The surface this antibody fragment covered was a loop and the helix that followed it, along with a few neighbouring residues, on a HIT domain-containing protein.

The target sequence was: MPDIPLDPRLVADSYPLTELPLCQLRLMDDSRYLWLILIPRRAGVSEVFELSPEDQHQLWREAAIIGKAIKAHRDGDKLNIASLGNMVPQLHIHVIVRHQGDAAWPGPVWGQGQAEPYDKEYLAEVRERVLAIVSGIRFSD

The starting heavy and light variable domains were: VH: QVQLQESGPGLVKPSETLSLTCTVSGFSSPGYLDHWVRQAPGKGLEWLGVILSFGTTFYNTPFTSRLTISVDTSKNQFSLKLSSVTAADTAVYYCARGLGNNVEHWGQGTLVTVSS VL: EIVLTQSPDFQSVTPKEKVTITCRASQSVRRVLHWYQQKPDQSPKLLIKHASTLMSGIPSRFSGSGSGTDFTLTINSLEAEDAATYYCQQLNDIPRTFGQGTKLEIK

Predicted starting complex, target first:
């Protein structure tokens, strides 16, 4: 499938990881959290309900499956799944592993302190781990 | 709490291989990175390299041909080997560990002297 | 590789005074810059991560600021125990590099 155009702010604020059956998977450039975003490869979509019912189910399946795997990997206390989009309207789903005592705990990660960009070694570590996790998962029925 | 301890010979002859081991206790979080840093007498800190949890390594450019960092997870240890040493390699060698971007935990350092 | 230049190399300081140490990078490191303290015969200690975030257990008299190429470590009311050598470190680019160090001594 051809790539869809990404909002420049999504490109600037994240690193590409891999392609899932519906979504491009990306890593947010804030090393305070293991913070992924899923971007459905559907042009012109800003809201979940603009996706077909089949795509809505697939989106949720991809978010939940990857979320469960990364939460287990990090021994997380909670998983946050959110769709915001007030600043970046292109539909993207946040999947964030949370720990008690993390930088924003117990609040949401938005508006809390400054992002701590990945250094290149730690980025390589996280990318390799997420790709290993994804390679062992089936995201479709 | 995490503790790190360097061990190895304090004296190494020129042209031989400097070999050090860092033993780690008390750390359990996944995704840590393990580093070696050195400090020549009277000089500043010099980063040598890092080993990732999957075994991938990054070395400082001057050391890419001489340096090997490895891990033994069964002993909770990681090691440094620096081949073809000269007097310029005389330094205090530190092992260090951190999660993410932070290098928070440091060993006490061990002096290695390269001399005939 | 990215070169970090600290200023000054050495400073003799009086307790209770404000001390400022600078670190200049040869190219932008965004905010991926750390500050370490090393006391005589001790291992380095991480004081400040990502330019301005104070590590747990570090006294509030320490602060950091800056982004891009120009960074500052400040000690607002120097104490005798702060006599040490201070290093900046960038982690934005491989290899990560240290500045040459700034030694503070008590007058």
């Amino acid at each position: 499938m051809p790539d869809i155009p990404l909002d420049p702010r999504l490109v600037a604020d994240s690193y590409p990881l891999t392609e899932l059956p519906l979504c491009q998977l990306r890593l947010m450039d804030d090393s305070r959290y293991l913070w992924l975003i899923l971007i459905p490869r559907r042009a012109g979509v800003s809201e979940v309900f603009e996706l077909s019912p089949e795509d809505q189910h697939q989106l949720w399946r991809e978010a939940a499956i990857i979320g469960k795997a990364i939460k287990a990997h990090r021994d997380g206390d909670k998983l946050n799944i959110a769709s915001l989009g007030n600043m970046v309207p292109q539909l993207h789903i946040h999947v964030i592993v949370r720990h008690q005592g993390d930088a924003a705990w117990p609040g949401p990660v938005w508006g809390q302190g400054q992002a701590e960009p990945y250094d290149k070694e730690y980025l390589a570590e996280v990318r390799e781990r997420v790709l290993a996790i994804v390679s062992g998962i089936r995201f479709s029925d | 709490q995490v503790q790190l301890q360097e061990s190895g010979p304090g004296l190494v002859k020129p042209s031989e291989t400097l070999s050090l081991t860092c033993t780690v206790s008390g750390f359990s979080s996944p995704g840590y990175l393990d580093h070696w840093v050195r400090q020549a007498p009277g000089k500043g800190l010099e980063w040598l390299g890092v080993i990732l949890s999957f075994g991938t390594t990054f070395y400082n450019t001057p050391f890419t041909s001489r340096l090997t960092i490895s891990v033994d997870t069964s002993k909770n240890q990681f090691s440094l080997k620096l081949s073809s040493v000269t007097a310029a390699d005389t330094a205090v060698y530190y092992c260090a560990r951190g999660l993410g971007n932070n290098v928070e935990h440091w060993g006490q350092g061990t002096l290695v002297t390269v001399s005939s | 590789e990215i070169v970090l230049t600290q200023s000054p190399d050495f400073q003799s300081v009086t307790p209770k005074e404000k001390v400022t140490i600078t670190c200049r990078a040869s190219q932008s490191v965004r905010r991926v810059l750390h500050w370490y303290q090393q006391k005589p015969d001790q291992s380095p200690k991480l004081l400040i991560k990502h330019a301005s975030t104070l590590m747990s257990g570090i006294p509030s008299r320490f602060s950091g600021s800056g982004s891009g190429t120009d960074f500052t470590l400040t000690i607002n009311s120097l104490e005798a125990e702060d006599a040490a050598t201070y290093y900046c470190q960038q982690l934005n680019d491989i290899p990560r590099t240290f500045g040459q160090g700034t030694k503070l001594e008590i007058k």

Every structure I describe, and every gain, loss or lack of effect, was estimated by computation rather than measured. Numbering runs sequentially along each chain, not by an antibody scheme. I'll label binder residues heavy or light, and all others belong to the target. At the start, the heavy chain lay mainly along the helix from E121 to A132, and the light chain covered Q114 to E121.

The first design changed F to D at heavy position 54, and was predicted to be strongly deleterious. The phenylalanine had rested against E128, R129 and A132; with aspartate, the binder could not be placed reliably. Losing the ring while bringing a negative charge near E128 was the likely cause.

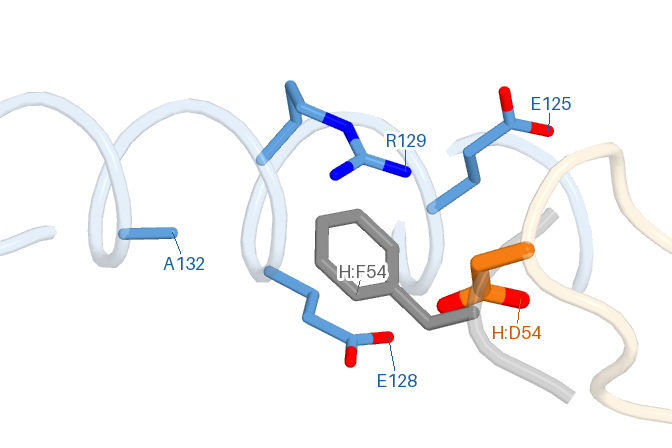
F to D at heavy position 54 beside E128, R129 and A132, with the old side chain gray, the new one orange and target residues blue. Dashes in these pictures mark polar contacts in a single prediction; the text counts only contacts that most of the models share.

Next came G to S at heavy position 31, S to T at heavy position 53 and L to Y at light position 91, together predicted to be neutral. Heavy S31 only grazed the target, heavy T53 kept the hydrogen bonding to E125 and extended it to R129, and light Y91 lay against D119 as the leucine had. Light V32 lost contact with P117, so small gains and losses may have cancelled. The starting design remained the parent, the one on which further changes were made.

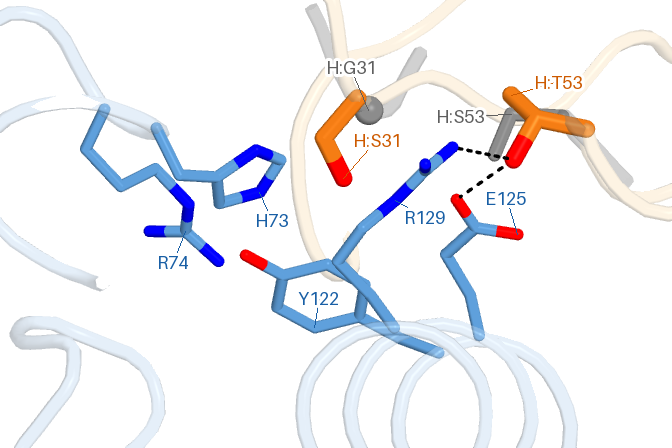
S to T at heavy position 53 and G to S at heavy position 31, with H73, R74, Y122, E125 and R129.

With I to T at light position 94, the design outperformed its parent in silico by a wide margin. The isoleucine had leaned on K120 and E121, whereas threonine hydrogen-bonded to E121, and light V32 gained contact with D119. A small hydroxyl side chain plausibly suited the neighbouring carboxylate. This design became the parent.

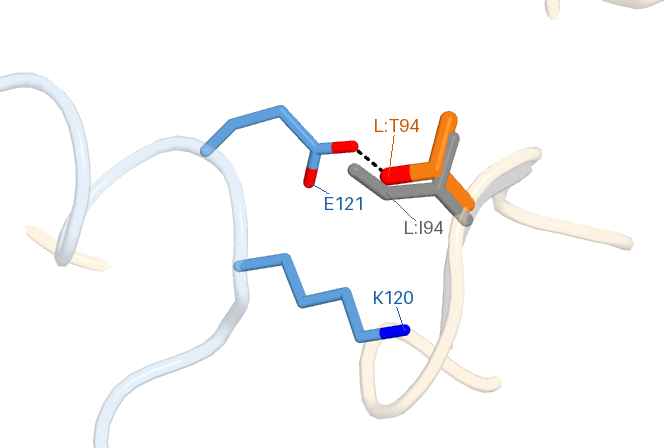
I to T at light position 94, beside K120 and E121.

Combining N to E at heavy position 101, D to Q at light position 93 and R to H at light position 96 was expected to hurt badly. In the parent, heavy N101 hydrogen-bonded to the target's S31 and the P117 backbone, light D93 paired with K120, and light R96 formed salt bridges with D119 and E121. No dependable model of the new complex emerged. Adding an acid and removing an arginine near acidic target residues probably contributed, though no change was tested alone.

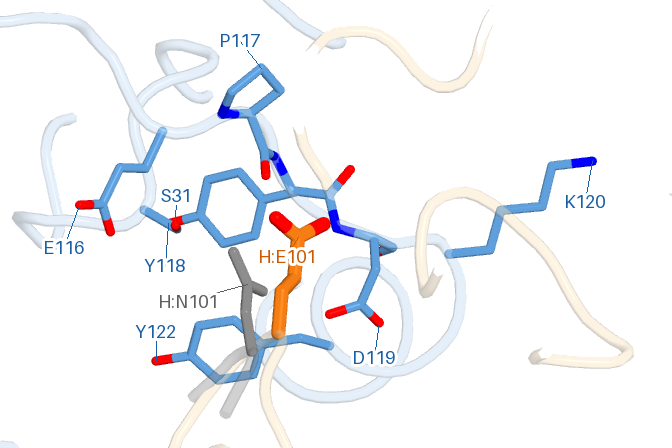
N to E at heavy position 101, laid onto the parent's pose, with target residues including S31, P117 and D119.

T to D at light position 94 was predicted to destabilize the complex severely. The aspartate traded the hydrogen bond to E121 for a salt bridge with K120, and heavy N101 switched partners from the target's S31 and P117 to D119 and E121. A negative charge near E121, together with that rearrangement, may have cost more than the salt bridge returned.

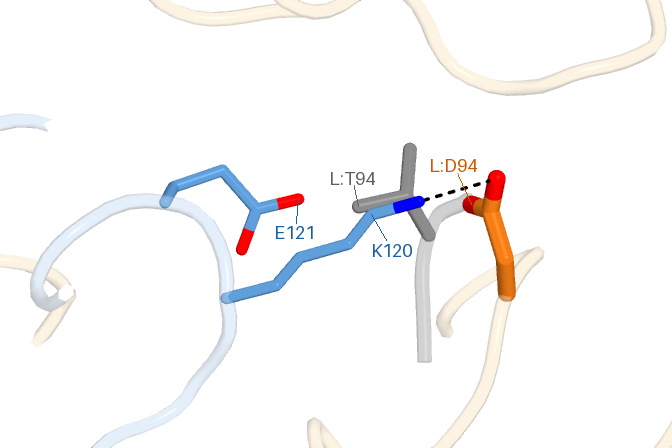
T to D at light position 94, with K120 and E121.

The design carrying T to R at heavy position 56 underperformed in silico. A hydrogen bond to E128 became a salt bridge, while heavy L52 lost contact with E121. Pinning down a long, flexible, well-hydrated arginine has a price, which may be why the compact threonine did better.

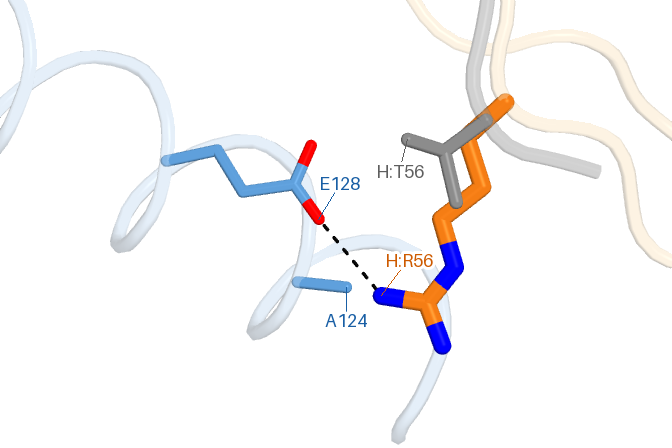
T to R at heavy position 56, near A124 and E128.

Then G to E at heavy position 31, L to R at light position 91 and T to I at light position 94 arrived together, and were predicted to be beneficial. Where glycine had merely brushed E125, heavy E31 hydrogen-bonded to H73, formed a salt bridge with R74 and lay against R129. Light R91 kept the leucine's contact with D119, adding a salt bridge to it and a backbone hydrogen bond with K120. Light I94 gave up the hydrogen bond to E121 and again rested on K120 and E121.

Since threonine had been favored there earlier, I would attribute the gain to one or both new charges, though their shares could not be separated. All three changes were carried forward in the new parent.

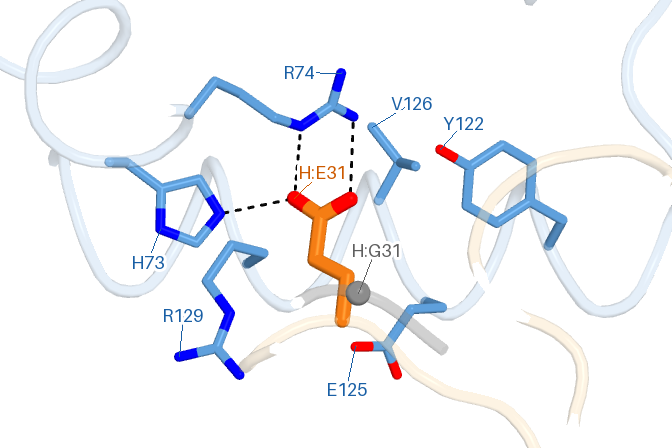
G to E at heavy position 31, with H73, R74, E125 and R129 among its neighbours.

L to G at heavy position 52 was expected to hurt a great deal. The leucine had covered A124 and E125; glycine scarcely reached E125, and heavy L33 lost that residue too. Contacts gained elsewhere apparently could not compensate for the gap, or perhaps for a floppier loop.

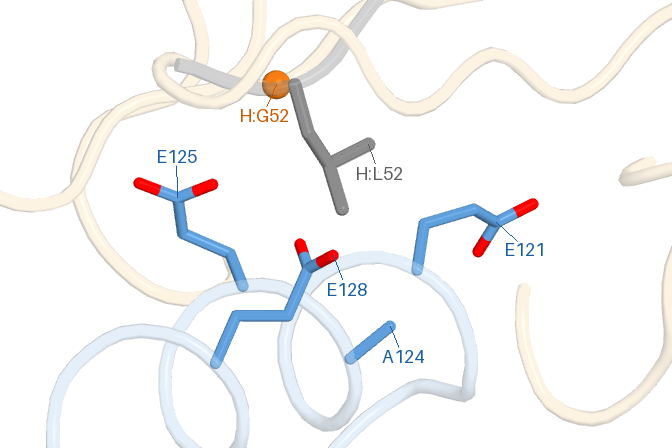
L to G at heavy position 52, facing E121, A124, E125 and E128.

For E to D at heavy position 31, the prediction was deleterious. Aspartate still engaged H73 and R74 and added a salt bridge with R129, but it packed less extensively and put its charge close to E125. Heavy S53 also lost its hydrogen bond to R129. Glutamate's extra methylene seemed to position the same charge better.

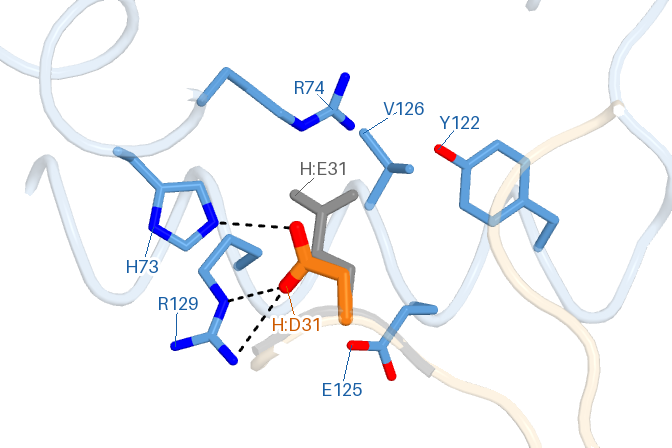
E to D at heavy position 31, near H73, R74, E125 and R129.

Changing Y to H at heavy position 32 made no appreciable difference in silico. Either ring only skimmed E125, consistent with a minor role at the interface, and the parent was kept.

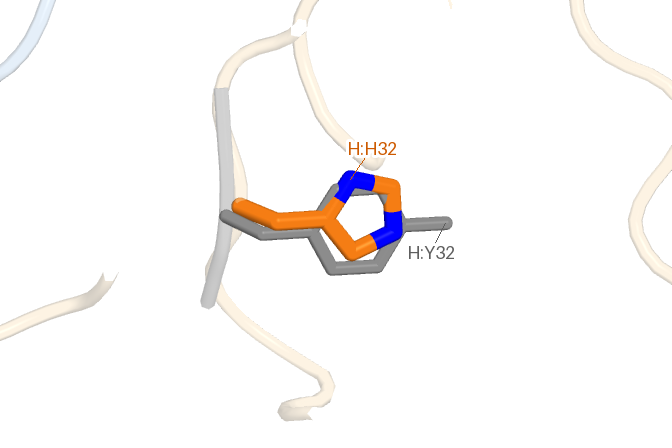
Y to H at heavy position 32, with no target residue close enough to be drawn.

Another design joined P to W at heavy position 30, E to N at heavy position 31 and K to Y at light position 49, and was predicted to destabilize the complex. Tryptophan lay against R74, replacing the proline's contact with H73 and backbone hydrogen bond to R129. Asparagine hydrogen-bonded to H73 and R129 but lacked the salt bridge with R74, and tyrosine forfeited the one with E116. Those lost charge pairs offered a reasonable explanation, without singling out any change.

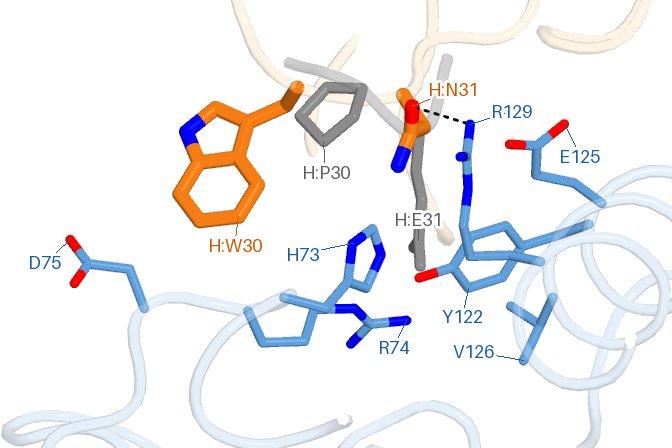
E to N at heavy position 31 and P to W at heavy position 30, around H73, R74 and R129.

With N to D at heavy position 102, R to K at light position 30 and R to L at light position 91, the design greatly underperformed in silico. Its placement on the target was uncertain, so I can reason only from the parent. There, light R30 paired with D29, light R91 paired with D119, and heavy N102 sat at the fringe of E116 and D119. Lysine preserved its position's charge, but the other changes removed a positive charge and added a negative one near D119, probably a poor combination.

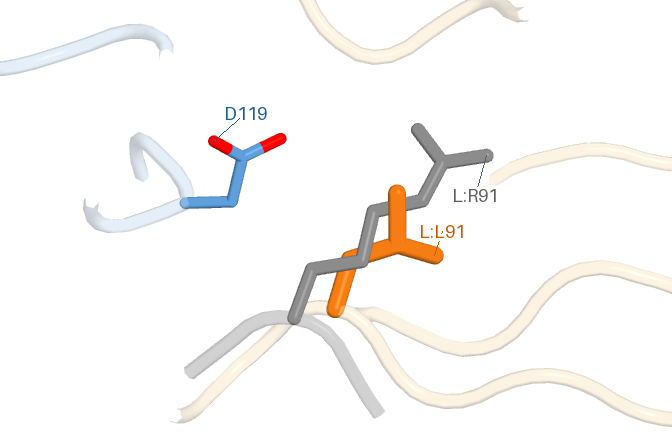
R to L at light position 91, beside D119.

P to V at heavy position 30, R to N at light position 30 and V to M at light position 32 were jointly expected to hurt. Heavy V30 and light N30 made no lasting contact, giving up the proline's hold on H73 and R129 and the arginine's salt bridge with D29. Light M32 touched P117 and D119 as valine had, so the losses at the other two positions looked the likelier cause.

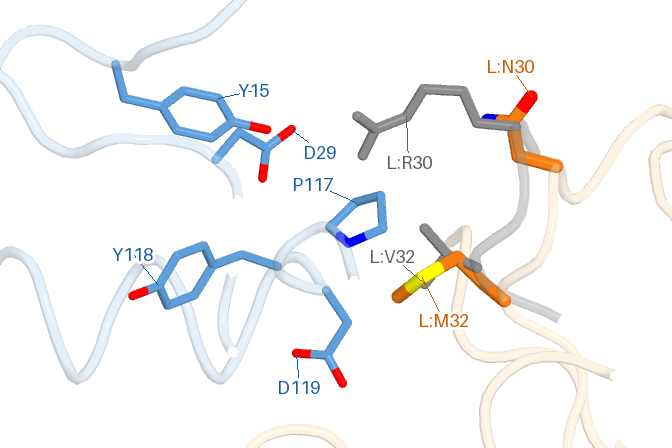
V to M at light position 32 and R to N at light position 30, near D29, P117 and D119.

I to Y at light position 94 was predicted to be deleterious. Tyrosine kept contact with K120 but not E121, light V32 came away from D119, and light R91 lost its backbone hydrogen bond with K120. The ring may have been too bulky to let its neighbours settle.

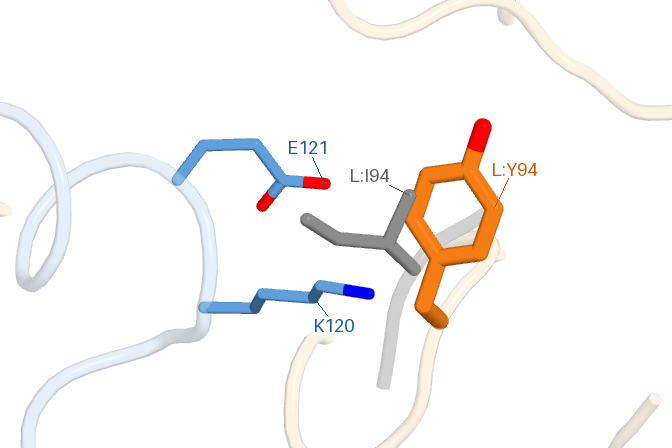
I to Y at light position 94, with K120 and E121.

The best design overall was therefore the one that differed from the start by G to E at heavy position 31 and L to R at light position 91, with isoleucine back at light position 94. It far outperformed the start in silico, and its interface was modelled with confidence.

Its sequence was: VH: QVQLQESGPGLVKPSETLSLTCTVSGFSSPEYLDHWVRQAPGKGLEWLGVILSFGTTFYNTPFTSRLTISVDTSKNQFSLKLSSVTAADTAVYYCARGLGNNVEHWGQGTLVTVSS VL: EIVLTQSPDFQSVTPKEKVTITCRASQSVRRVLHWYQQKPDQSPKLLIKHASTLMSGIPSRFSGSGSGTDFTLTINSLEAEDAATYYCQQRNDIPRTFGQGTKLEIK

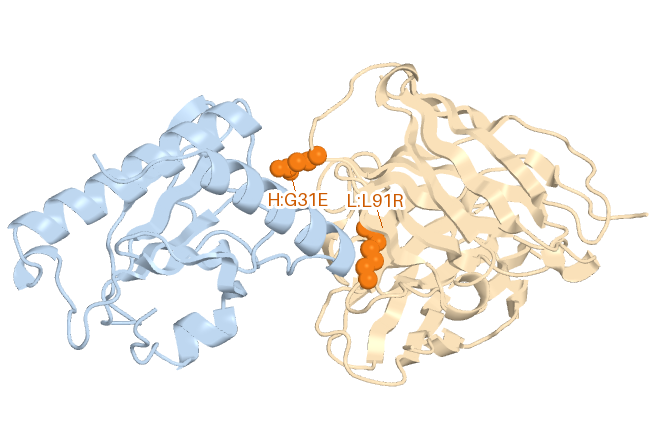
The whole final complex, with the target pale blue, the binder pale orange and side chains that differ from the start as orange spheres.

So what did this target want? Along its acidic loops and the start of the helix, the predictions favored designs with positive partners: light R91 for D119, light K49 for E116, light R30 for D29 and light R96 for E121, although these were only changed in combinations. Beside H73 and R74, they favored an acid with glutamate's reach at heavy position 31. Along the helix, they favored hydrophobic bulk at heavy L52 and F54, and a compact hydrogen-bonding side chain at heavy T56.

At light position 94 they preferred a modest, uncharged residue; threonine beat isoleucine in the direct comparison but was never tried in the best design. What they counselled against was stripping the packing from the helix, placing acids beside the target's own acids, and assuming that a new salt bridge would outweigh the contacts it displaced.